# Designing a minibinder against a Helicobacter methyltransferase

The target was methylated-DNA--[protein]-cysteine S-methyltransferase from Helicobacter.

Target sequence: MYYQIFHTLMGDFFALESKGKITILHQNLSLLPPNAKLCTTALLEKCINEVDCYLRGELKEFSLPFALSGSKFEREVYQALLSVRYGKITTYQSLALAINSPHSCRAIGNALAKNPLLLLIPCHRVICKNGKLGGYVLGEEKKRELLELEKNYNLKMSIS

Starting binder: SRRERLRMRVTKLKNELKVTKKAIRDFRRRIRRAERKLAHPKKLSKKELKRLKQELKDLKQNLKDSKEEYKKLKKQLKEAEKKLNQ

Every structure and binding effect described here was computed, and none was measured.

## The target's P34 loop and H7 strand

The first design, N62->I, was predicted to bind much more weakly than the start. From the binder's second helix, N62 had hydrogen-bonded to the backbone of target P34 and A36. Isoleucine's side chain cannot make such bonds, which may be why the model could no longer place the binder reliably.

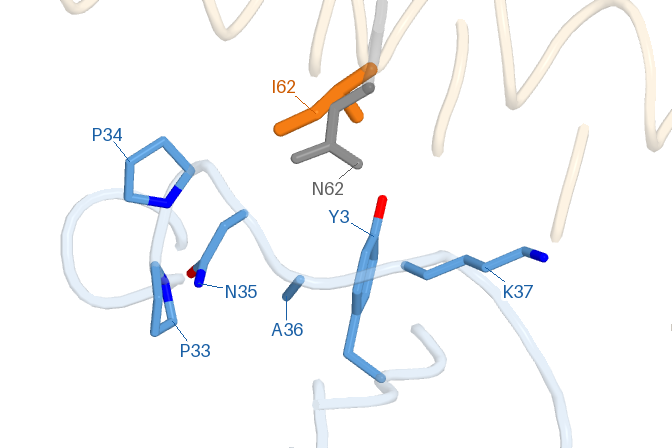
N62->I near target Y3, P34 and A36, with the old side chain gray, the new one orange and target residues blue. Dashes in these pictures mark polar contacts in a single prediction; the discussion ignores those that don't recur across predictions.

D58->E also made binding less likely, by the model. Binder D58 had rested against target P34 and N35, whereas the mutant had no dependable pose. Glutamate keeps the charge but is longer, so fit may matter here.

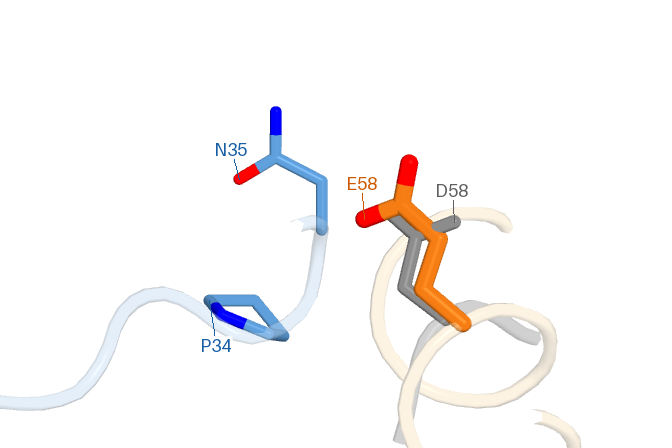
D58->E beside target P34 and N35.

With E16->N, on the first helix, predicted binding was about unchanged. Neither side chain held a steady contact with the target, and the start remained the running best.

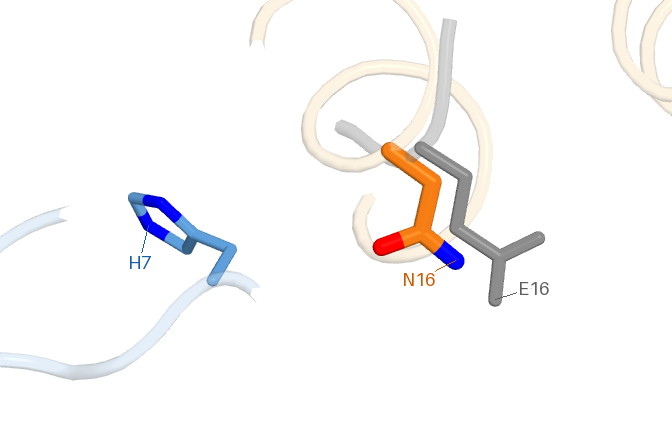
E16->N near target H7.

D58->I was much less likely to bind, by the model. The packing on target P34 and N35 again gave way to an uncertain placement. Together with the glutamate result, this suggested a preference for a short, polar side chain against the loop.

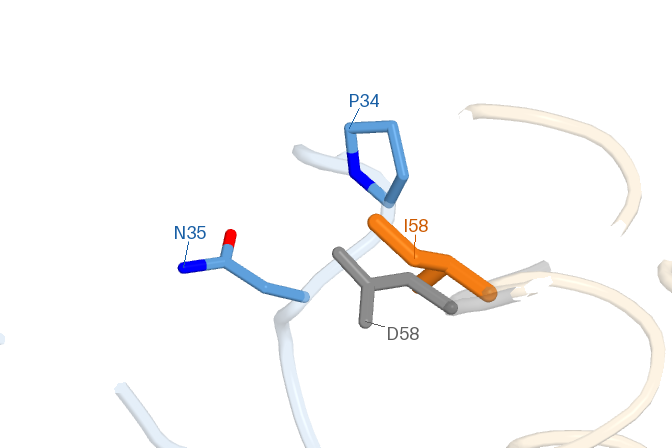
D58->I beside target P34 and N35.

## The first helix across the target's strands

V19->A was predicted to bind more tightly and became the running best. Valine had packed against target I5, H7 and D12, while alanine kept only D12. Meanwhile, binder N62 gained a hydrogen bond to target Y3. The smaller side chain may have let the helices settle into a better position, despite making less contact itself.

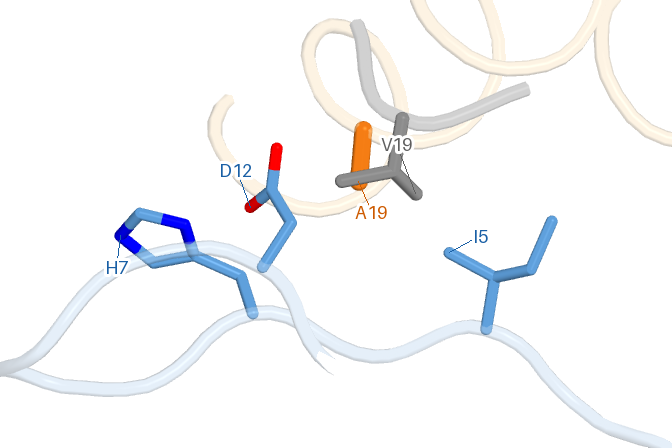
V19->A with target I5, H7 and D12.

Adding N15->G tightened predicted binding again, and this mutation was kept too. Asparagine had leaned on target H7, which glycine only grazed, but binder K12 now formed a salt bridge with target D52. Glycine usually destabilizes a helix, so the benefit plausibly came from making room at the interface.

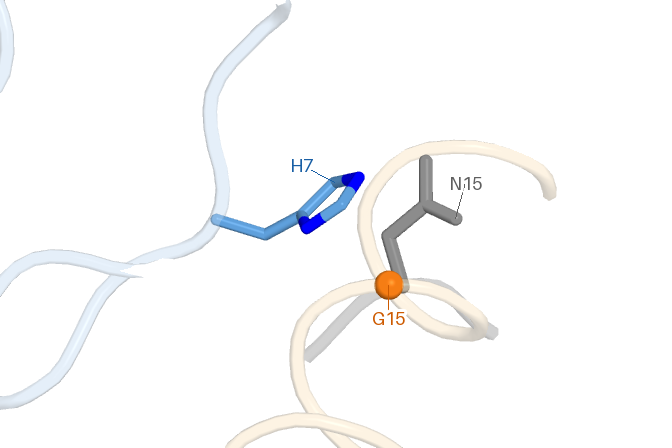
N15->G beside target H7.

## The second helix at target Y3 and L38

The combination N62->E + E69->N was far less likely to bind than the running best, by the model. Binder N62 had bonded to target Y3 and the loop backbone, and binder E69 had packed on target L38. No reliable pose survived. Charged glutamate lacks asparagine's hydrogen-bond donor, a plausible problem, though neither mutation was isolated.

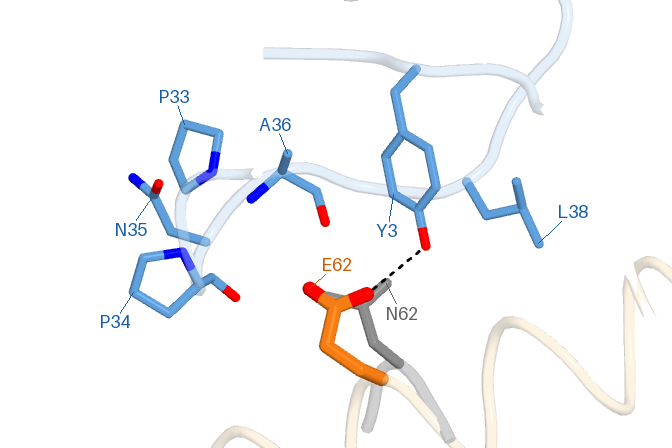
N62->E among target Y3, P34, A36 and L38.

Tried on the running best, N62->I was again predicted to bind much more weakly. The model found no convincing placement once the amide linking target Y3, P34 and A36 was gone. The gains on the first helix apparently could not compensate.

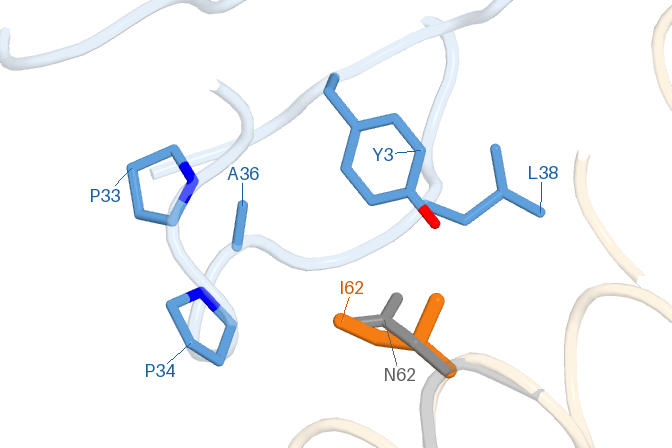
N62->I laid onto the earlier design's pose, near target Y3, P34 and A36.

## From target L29 to the strands and loop

D26->H raised the modelled likelihood of binding and was carried forward. Aspartate had only packed on target L29, while histidine both packed there and hydrogen-bonded to its backbone. Binder R30 lost its own bond to that backbone. A neutral ring that can donate a hydrogen bond probably suits this leucine better than a carboxylate does.

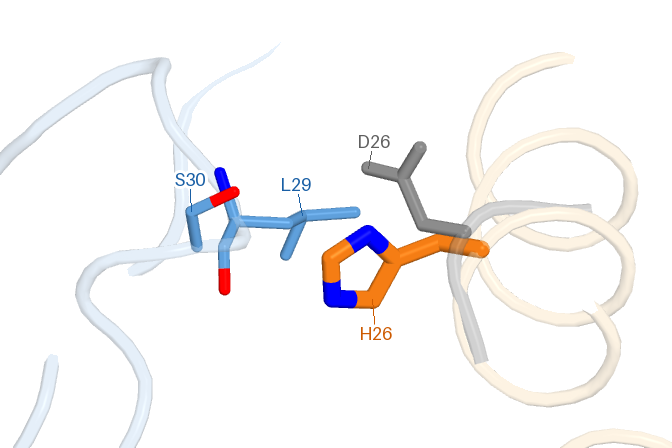
D26->H beside target L29 and S30.

For A23->D, the prediction was much weaker binding. Binder A23 had lightly brushed target I5 and L29, and the mutant could not be placed with confidence. A charge between these hydrophobic residues would probably lose its surrounding water without finding a partner.

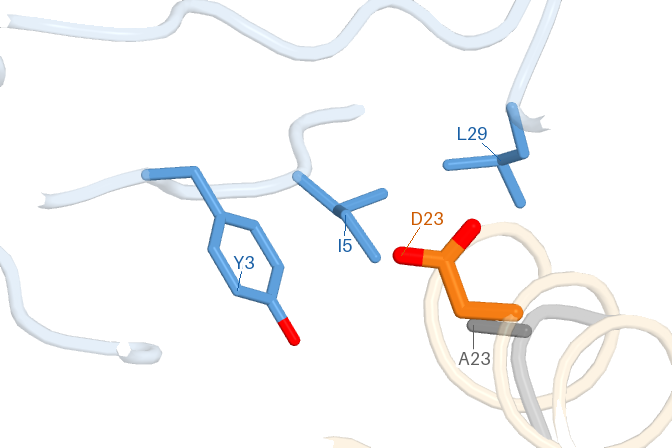
A23->D laid onto the earlier design's pose, near target Y3, I5 and L29.

A19->I + R30->E was likewise predicted to bind far more weakly. The pose shifted, with isoleucine packing on target I5 where alanine had met D12. Arginine's bond to the backbone of target L32 vanished, and glutamate made no steady contact. Binder K12 lost its salt bridge to target D52 and a bond to the H7 backbone, while binder N62 lost its bond to Y3. Bulk at 19, charge reversal at 30, or both could have been responsible.

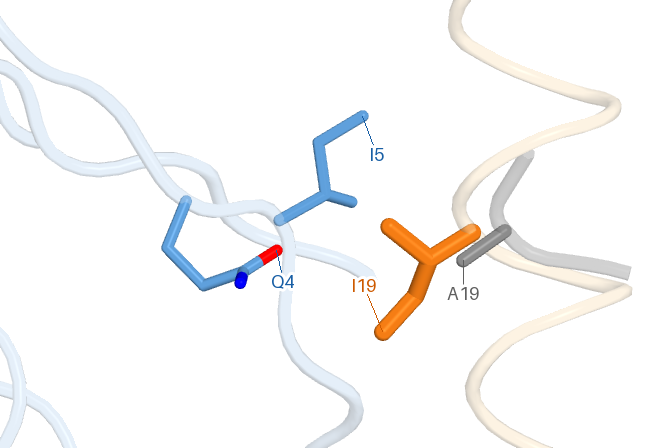
A19->I near target Q4 and I5, with the old binder laid onto the new pose.

By the model, E16->F + L59->M was less likely to bind. Methionine packed on target P34 as leucine had. Binder E16 had only skimmed target F6 and H7, whereas phenylalanine packed on Q4. Binder A19 moved from target D12 to I5, and binder K12 let go of target H7 and D52. The ring may have displaced the first helix, but the mutations were not tested separately.

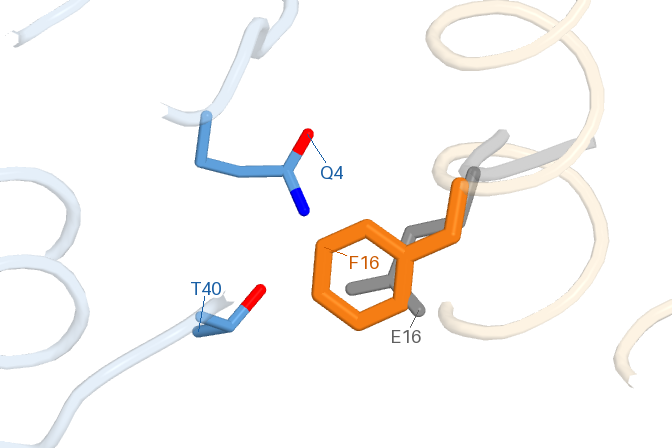
E16->F near target Q4 and T40, with the old binder laid onto the new pose.

Predicted binding fell sharply with K12->F + D58->N. Phenylalanine made no steady contact where lysine had bonded to target H7 and D52. Asparagine preserved the packing on target P34 and N35, although binder L59 slipped off P34. Binder E16 gained a bond to the target's H7 backbone. Losing lysine's charge looked the likelier cause, but D58->N could not be ruled out.

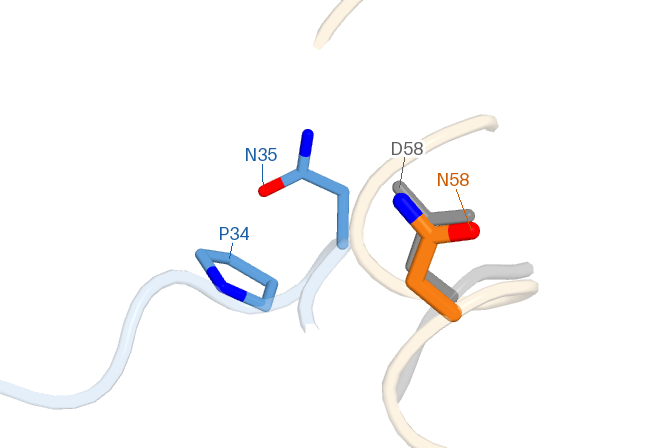
D58->N beside target P34 and N35.

## Along both binder helices

T20->V left the design about as likely to bind, by the model, and was not kept. Neither threonine nor the similarly shaped valine touched the target steadily. Binder E16 began packing on target H7, without evident benefit.

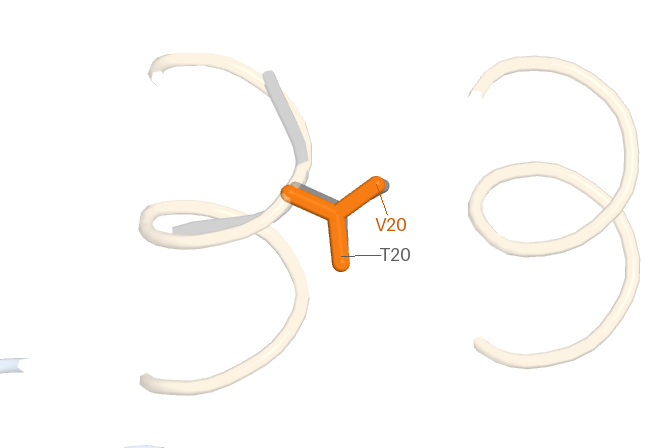
T20->V, with no target residue close enough to be drawn.

Repeated on the running best that now contained H26, N62->I was predicted to bind more weakly. This time a pose held, with isoleucine packed on target P34, but the hydrogen bonds to Y3, P34 and A36 were gone. Hydrophobic contact seemed a poor substitute for the amide.

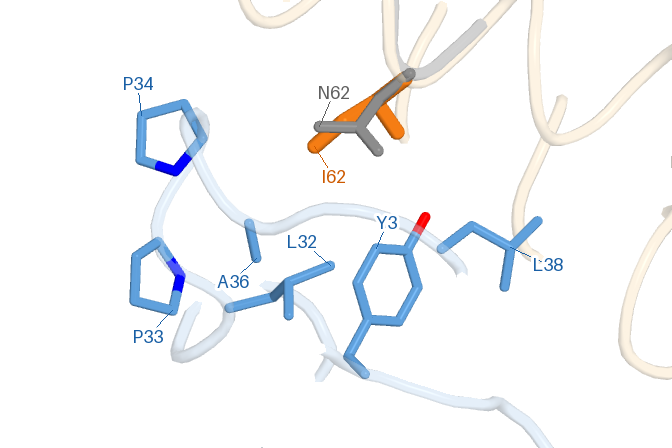
N62->I among target Y3, P34, A36 and L38.

S66->Y made binding much less likely, by the model. Serine had made only slight contact with target Y3 and L38. Tyrosine packed on Y3, I5 and L38 and hydrogen-bonded to Q4. However, binder K12 lost target H7 and D52, and binder E69 lost target L38. The large ring probably wedged the binder away from more valuable contacts.

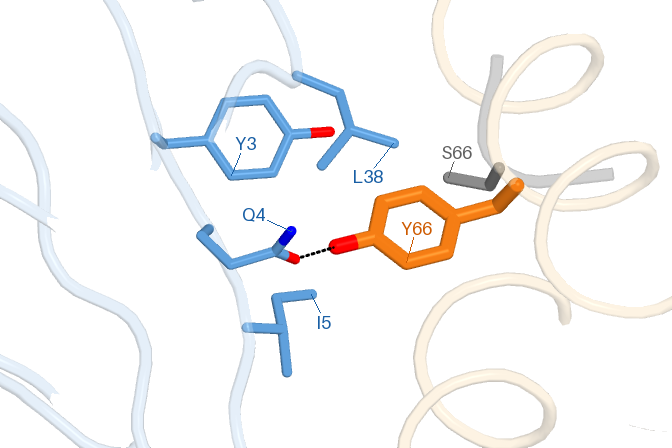
S66->Y among target Y3, Q4, I5 and L38.

Together, E16->N + T20->V were predicted to bind more tightly, giving a new running best. Asparagine hydrogen-bonded to the backbone of target H7, which glutamate had only brushed. Valine just reached target I5, where threonine had no steady contact, and binder E69 gained a hydrogen bond to target Q4. Each mutation alone had made little difference, though E16->N had been tested on the starting binder. The gain may therefore have needed the pair, or the mutations kept in between.

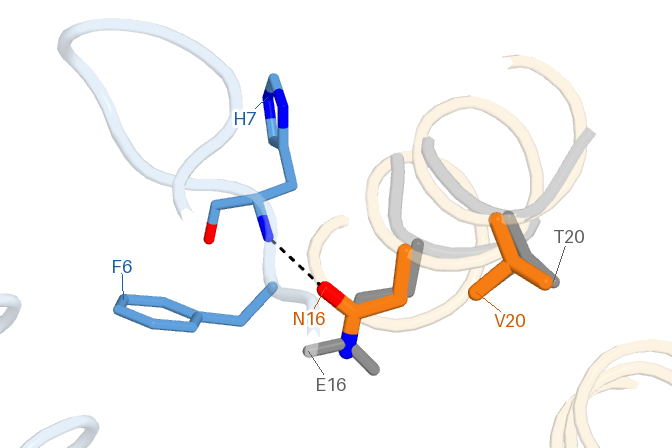
E16->N + T20->V near target F6 and H7.

E55->K gave essentially the same predicted binding and was not adopted. Lysine packed on target P34 just as glutamate had, suggesting that the hydrocarbon stem mattered more than the charge at its tip.

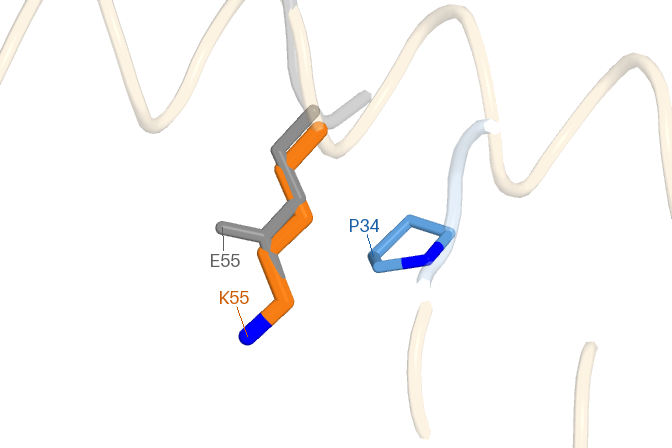
E55->K beside target P34.

## The complete interface

The best design carried N15->G + E16->N + V19->A + T20->V + D26->H. It had a confidently modelled interface and was predicted to bind much more tightly than the start.

Final binder: SRRERLRMRVTKLKGNLKAVKKAIRHFRRRIRRAERKLAHPKKLSKKELKRLKQELKDLKQNLKDSKEEYKKLKKQLKEAEKKLNQ

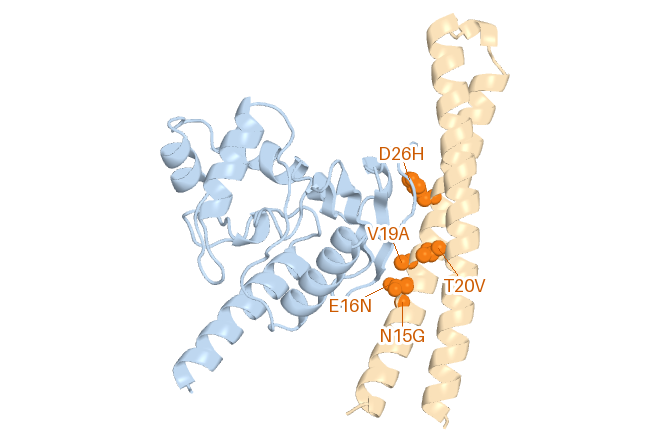
The final complex, with the target pale blue, the binder pale orange and side chains that differ from the start as orange spheres.

Along the first helix, the predictions favored small residues at binder positions 15 and 19, and polar side chains that reach the target's backbone: K12 and N16 at target H7, and H26 at target L29. Binder K12 also paired with target D52, a salt bridge lost in several designs predicted to bind more weakly. V20 was favored only alongside N16. Binder K22 paired with target D12 and binder F27 packed on target L32, though neither was varied.

Along the second helix, the predictions most consistently favored asparagine at binder position 62, bonding to target Y3 and the backbone of P34 and A36. They preferred short, polar D58 against target P34 and N35, with binder L59 and either glutamate or lysine at 55 also covering P34. Binder D65 paired with target K37, and binder E69 met target Q4 and L38.

The predictions argued against isoleucine at binder positions 58 or 62, glutamate at 58, aspartate at 23 and a bulky ring at 66. Overall, they favored a close fit that preserved the polar contacts of both helices over added bulk at any one site.